Designing a minibinder against an SCP domain protein

A binder at this site must cover exposed leucines and aromatic rings while accommodating the charged side chains around them. The target is an SCP domain-containing protein from a Verrucomicrobiales bacterium, possibly just one domain of it. All structures and binding effects here are computed, not measured.

Target sequence: MGDNDKIAAKENVPDDERKGIQEVNEWRLLLGLNALIIDSKLCDASRGHSEDMERHKFFAHESPLAGKKTPWDRAANEGTKASGENIFMGSTLPAAANKGWFYSPGHHKNMFKGSHKQIGLGRYGRHWTQMFG

Starting binder, 92 residues in a helical fold: SLDEILDSVHENGFFDIMKIIDDDAKIVFQKLYKDFLKDDDDDDEETFRKKLRKFLLKAAKNGVKYLKKNGYDENDATYKKLESIIELLEKQ

This is the structural model for those sequences.
Amino acid sequence: MGDNDKIAAKENVPDDERKGIQEVNEWRLLLGLNALIIDSKLCDASRGHSEDMERHKFFAHESPLAGKKTPWDRAANEGTKASGENIFMGSTLPAAANKGWFYSPGHHKNMFKGSHKQIGLGRYGRHWTQMFG
Amino acid sequence: SLDEILDSVHENGFFDIMKIIDDDAKIVFQKLYKDFLKDDDDDDEETFRKKLRKFLLKAAKNGVKYLKKNGYDENDATYKKLESIIELLEKQ
Repeated sequence: MGDNDKIAAKENVPDDERKGIQEVNEWRLLLGLNALIIDSKLCDASRGHSEDMERHKFFAHESPLAGKKTPWDRAANEGTKASGENIFMGSTLPAAANKGWFYSPGHHKNMFKGSHKQIGLGRYGRHWTQMFG
Repeated sequence: SLDEILDSVHENGFFDIMKIIDDDAKIVFQKLYKDFLKDDDDDDEETFRKKLRKFLLKAAKNGVKYLKKNGYDENDATYKKLESIIELLEKQ
């Protein structure tokens, strides 16, 4: 938990993205799972996808934009690796995205998968992308 | 409705309460969560939410049980919050 605050400060992770990650980690620890370490490159990939979905008017894991088709492509473009993705639209609040994911079966499984080690979260407008590594 | 019940439980701070209960209660909470996850079904949203409601109800009752065991009663703020969450989860 303290390590993520230091990472967020050093890597200039926006406060809303940091707070969203903090909430997920509070849930994970409560549920007996490991906390996830912020990967700022996953945050960058997530924010880029959120921006693309907002600007180019799509809502999907697969992007129509060249070189950005899959979450794995987008993570690799930033120099990191992703093993899962959740997407959300409809609010600027990180708690709204997390709540939507928590009460959805597929999204819930992603957030609370025991094998994840890293997390990124990124917002643009009312779009959120959450990536795991 | 189930969505309204779950929404109210979430907004009434259920997870904030679970963070501050004692370690023995947390161990049981985590076992209840693992039981919730044991179903291998590809649950639709309604089935998932019904199972989640059952999990949350068991967890809240366990929280009250451990508060009583540790000497808390109906005058305690956390106890009161858990009882109102139980009432929400038991609504039709």

Each design applies replacements to the running best, initially this binder. Replaced residues are always the binder's, and the partners they touch are the target's.

In H10→P/D41→Y/D42→E, H10 of helix 1 lies against target W27, K99 and Y103, hydrogen-bonding to Y103, while both loop aspartates graze K109. Is the variant a predicted upgrade or downgrade?

Result: A large downgrade. Y41 rests on K109, but P10 only brushes K99, and binder D7 and K19 lose their salt bridges. Proline cannot supply histidine's hydrogen bond and may distort the helix.

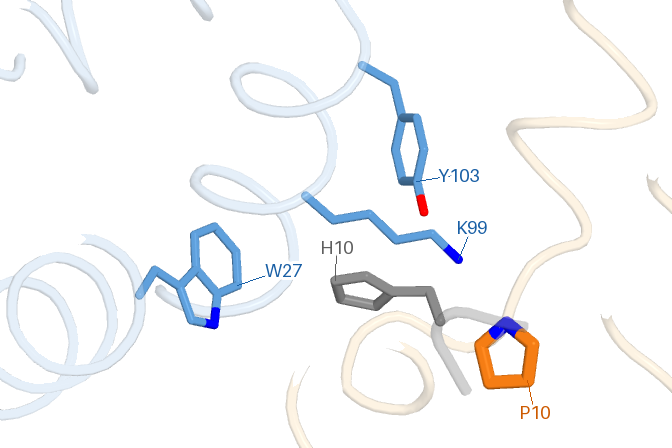
H10→P beside target W27, K99 and Y103, with the old side chain gray, the new one orange and target residues blue. In every panel, a dashed line is a polar contact in that particular model; some don't hold up in repeat predictions, and the text doesn't count them.

F15→R/K19→Q/F55→W alters a ring against target W27 and F102, a lysine paired with E26, and a ring grazing L31. Is predicted binding stronger or weaker?

Result: Much weaker. R15 forms salt bridges with E23 and E26 but leaves F102, Q19 loses its pairing, and W55 meets L31. Exposed charge pairs may be poor compensation for aromatic packing.

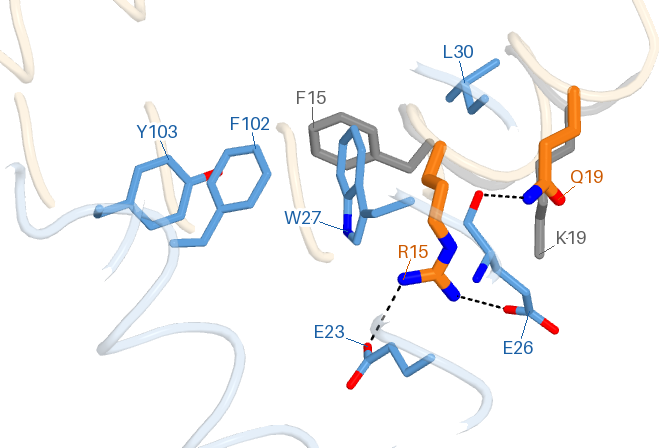
F15→R/K19→Q near target E23, E26, W27 and F102.

Binder E11 pairs with target K99, D43 skims P105, and E45 rests on it. Does E11→G/D43→E/E45→N reduce predicted binding?

Result: No, it holds, and the running best stays. G11 loses its contact, E43 pairs with K109, and N45 still meets P105. One salt bridge may offset the other, or neither may matter much.

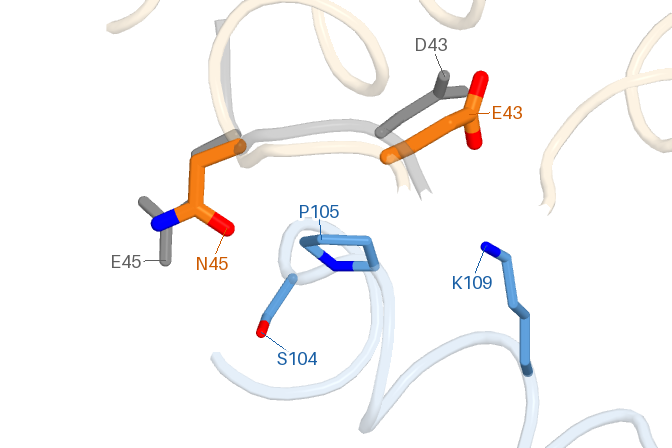
E45→N/D43→E near target P105 and K109.

On helix 4, E45 touches target P105, F48 spans Y103, S104, P105 and H108, and R49 hydrogen-bonds to the Y103 backbone. Does E45→G/F48→S/R49→K damage modelled binding?

Result: It does; binding suffers. S48 and K49 reach only P105, which G45 hardly meets. Serine is probably too small to cover the ring's patch.

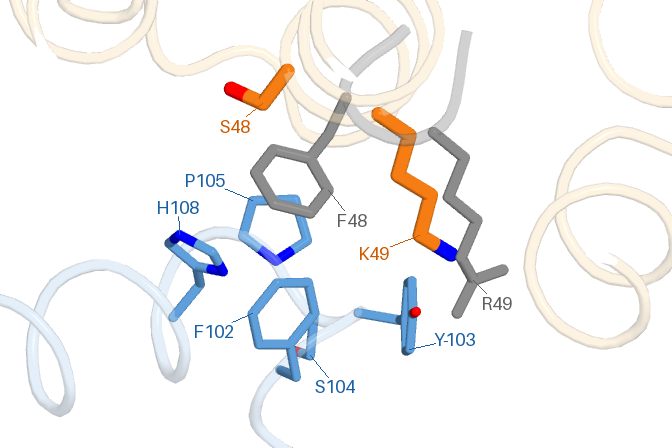
F48→S/R49→K near target Y103, P105 and H108.

H10→R/K19→R/Q30→N replaces the histidine bonded to target Y103, the lysine paired with E26, and a helix 3 glutamine that bonds to the L30 backbone and touches L31 and G32. Is this a predicted upgrade or downgrade?

Result: A large downgrade. R10 trades the aromatic patch for a salt bridge with E23, while R19 and N30 make only glancing contact. Asparagine may be too short to reach the backbone.

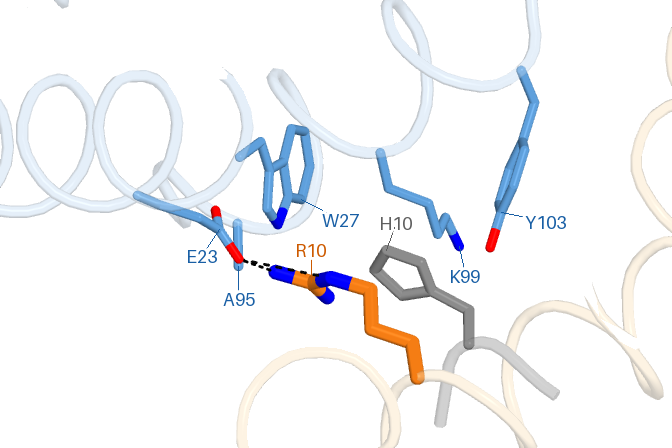
H10→R near target E23, W27, K99 and Y103.

Y33 of helix 3 touches target L31 and hydrogen-bonds to H108, F36 grazes H108, and F48 covers the P105 region. With Y33→W/F36→L/F48→W, is predicted binding stronger or weaker?

Result: Weaker. W33 keeps the hydrogen bond and adds L30, F102 and F112, but L36 loses contact and W48 leaves Y103. Larger rings may touch more yet fit less well.

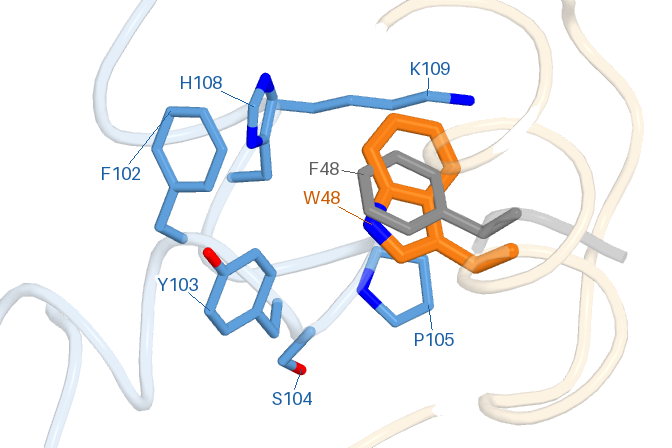
F48→W near target Y103, P105 and H108.

Binder L6 leans on target Y103, D7 pairs with K99, and F29 covers L30 and L31. Does L6→V/D7→Y/F29→I reduce predicted binding?

Result: Yes, sharply. V6 still meets Y103, but Y7 only skims K99 and I29 loses contact. Both new β-branched residues suit helices less well, which may contribute.

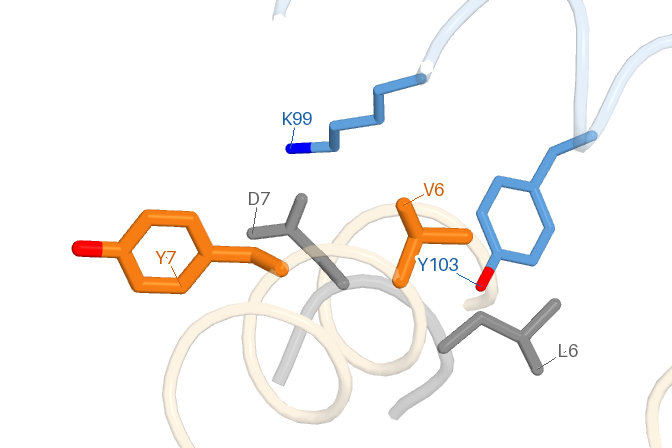
D7→Y/L6→V near target K99 and Y103.

Y33→R/D44→L/L52→F changes the tyrosine bonded to target H108, a loop residue skimming P105, and a helix 4 leucine against F102 and Y103. Does it damage modelled binding?

Result: It does, severely. No reliable bound arrangement emerges, so new contacts cannot be read. A charge beside target L31 or crowding at binder position 52 could be responsible.

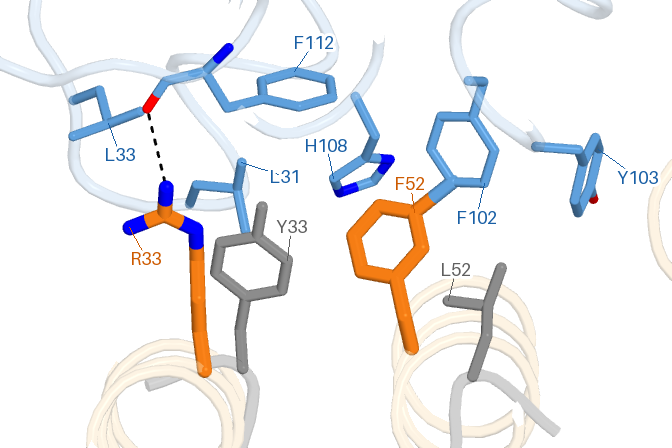
Y33→R/L52→F near target L31, F102, Y103 and H108.

L6→A/F29→L/Q30→M affects the packing on target Y103, the cover over L30 and L31, and the bond to the L30 backbone. Is it a predicted upgrade or downgrade?

Result: A large downgrade. A6 still touches Y103, L29 loses contact, and binder F48 and R49 slip off Y103. M30 retains L31 and G32 but cannot donate glutamine's hydrogen bond, a plausible cost.

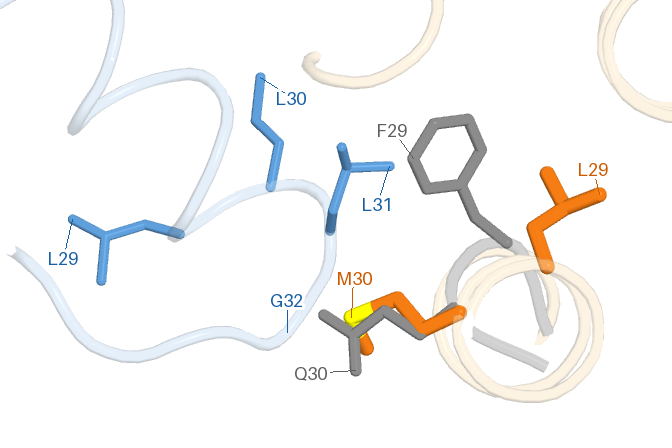
Q30→M/F29→L near target L30, L31 and G32.

Binder F29 and Q30 engage the target's L30–G32 stretch, and E45 touches P105. With F29→A/Q30→L/E45→V, is predicted binding stronger or weaker?

Result: Much weaker. Alanine loses contact, while the leucine and valine keep their predecessors' packing. The backbone hydrogen bond disappears again, suggesting that packing alone is insufficient at binder position 30.

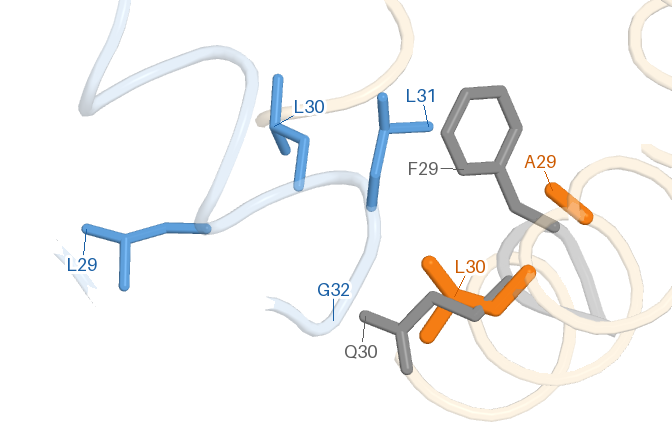
Q30→L/F29→A near target L30, L31 and G32.

Y33 bonds to target H108, D44 skims P105, and F48 stretches from Y103 to H108. Does Y33→F/D44→S/F48→L reduce predicted binding?

Result: Yes, greatly. F33 touches L31 and F112 but has no hydroxyl for H108, S44 loses contact, and L48 keeps only P105. The missing bond and reduced coverage may both count.

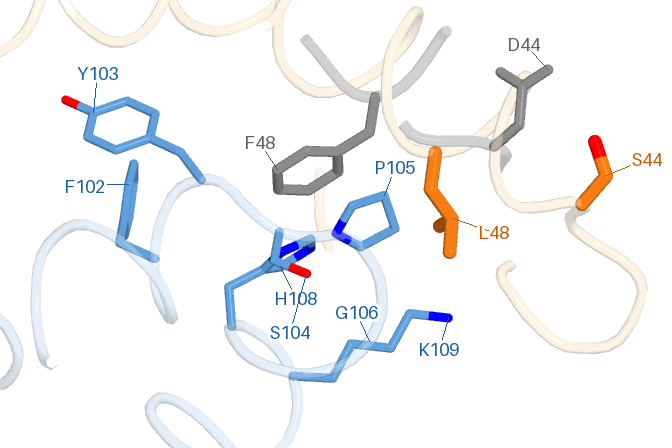
F48→L/D44→S near target Y103, P105 and H108.

D7 and E11 both form salt bridges with target K99, while L37 of helix 3 has no lasting partner. Does D7→S/E11→D/L37→F damage modelled binding?

Result: It doesn't; binding improves, and this becomes the running best. S7 hydrogen-bonds to K99, D11 keeps the salt bridge, and F37 has no stable contact. Binder D39 gains a backbone hydrogen bond with K109, while R49 loses its bond to Y103. One acid plus a neutral partner may suffice for K99, though no replacement is tested alone.

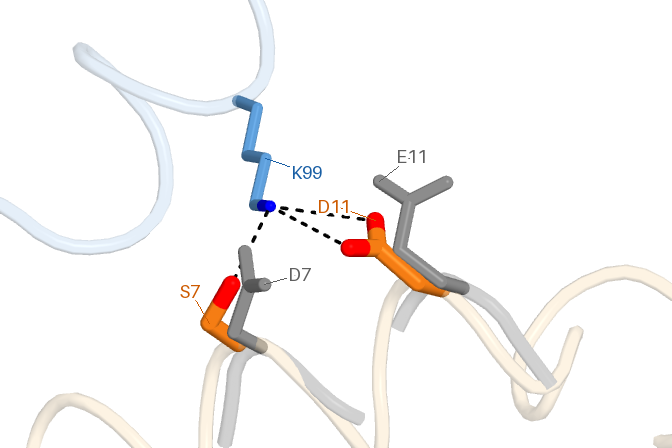
D7→S/E11→D near target K99.

In the new running best, K19 pairs with target E26, D40 grazes K109, and R49 grazes Y103. Is K19→M/D40→T/R49→K a predicted upgrade or downgrade?

Result: An upgrade, and all three are carried forward. M19 lies against E26, T40 hydrogen-bonds to K109, and K49 just brushes Y103. Binder F37 now meets K109 and F112 and forms a backbone hydrogen bond with K109, as D39 and D41 lose theirs and F48 leaves Y103. Better seating of helix 3 may outweigh the lost salt bridge.

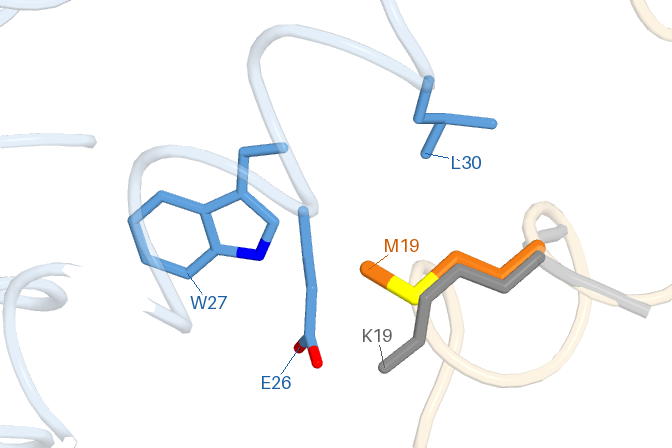
K19→M near target E26, W27 and L30.

S8→A/L56→M/D73→E changes residues with no lasting target contact, in helix 1, helix 4 and a loop. Is predicted binding stronger or weaker?

Result: Neither; it is about equal, and the running best stays. Only M56 reaches the target, at Y103, and that touch apparently adds little.

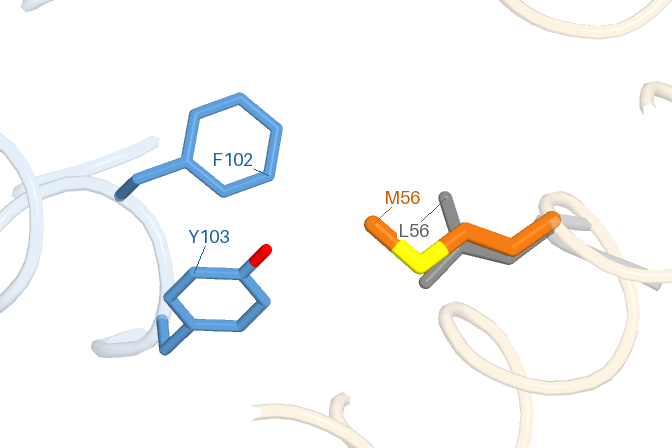
L56→M near target F102 and Y103.

M19 rests on target E26, F29 on L30 and L31, and L52 on F102 and Y103. Does M19→F/F29→V/L52→T reduce predicted binding?

Result: Yes, sharply. F19 still meets E26, V29 skims the leucines, and T52 loses F102. Binder F37 loses its contacts, and D16 comes near the like-charged E26. Small, polar threonine is probably a poor partner for the aromatic pair.

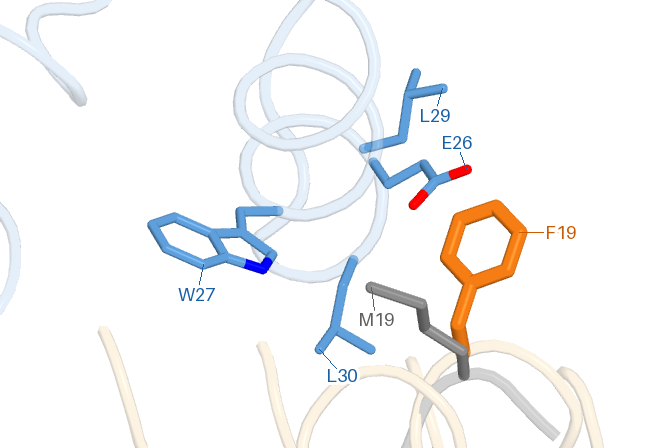
M19→F near target E26, W27 and L30.

F29 covers target L30 and L31, K38 has no lasting partner, and E45 touches P105. Does F29→V/K38→D/E45→S damage modelled binding?

Result: It doesn't; binding is stable, and the running best stays. V29 only brushes L31, D38 stays clear, and S45 keeps P105. Binder F15 now reaches L30, perhaps compensating, while Y33 shifts its packing from H108 to F112. The ring at position 29 seems dispensable here, so the previous loss probably owes more to M19→F or L52→T.

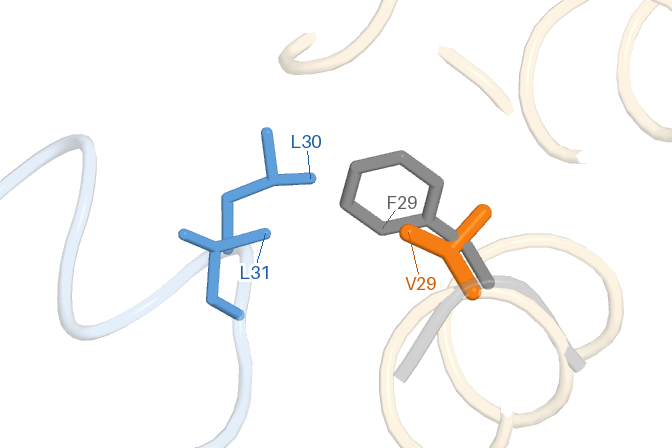
F29→V near target L30 and L31.

L6 leans on target Y103, while F36 grazes H108 and K49 grazes Y103. Is L6→M/F36→W/K49→G a predicted upgrade or downgrade?

Result: A large downgrade. M6 and W36 keep similar contacts and G49 has none, but the unchanged binder L52 loses both F102 and Y103. Glycine may loosen helix 4, or the other replacements may shift its seating.

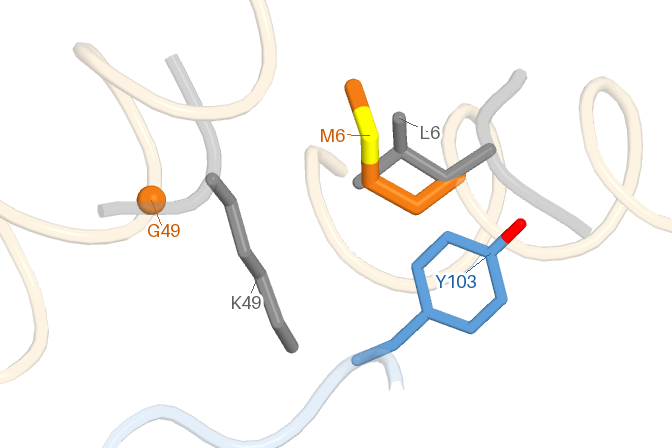
L6→M/K49→G near target Y103.

The overall best carries D7→S/E11→D/K19→M/L37→F/D40→T/R49→K. It is predicted to bind far better than the start, with a confidently modelled interface.

Final sequence: SLDEILSSVHDNGFFDIMMIIDDDAKIVFQKLYKDFFKDTDDDDEETFKKKLRKFLLKAAKNGVKYLKKNGYDENDATYKKLESIIELLEKQ

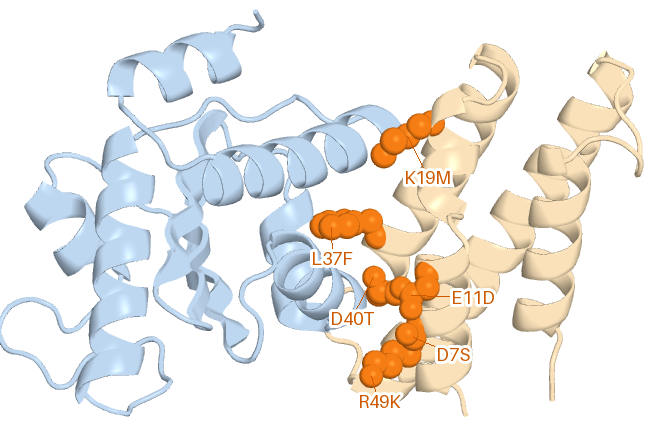
The final complex, with the target pale blue, the binder pale orange and side chains that differ from the start as orange spheres.

What does this target want? Because replacements came in groups, each preference is an inference. The predictions favor covering target W27, F102, Y103 and P105 with the binder's L6, H10, F15, F48 and L52: leucines and moderately sized rings. They also favor precise hydrogen bonds, from binder H10 to Y103, Q30 to the L30 backbone, and Y33 to H108. Every design that replaced any of these residues fared worse.

At the edges, the predictions favor serine and aspartate at binder positions 7 and 11 for target K99, methionine at 19 against E26, and F37 over K109 and F112, with T40 and D41 as polar partners for K109. Binder position 45 accepts small polar residues, and 29 can accept valine. They disfavor proline at 10, glycine at 49, arginine in place of interface rings, and side chains at 30 or 33 that cannot keep the hydrogen bonds.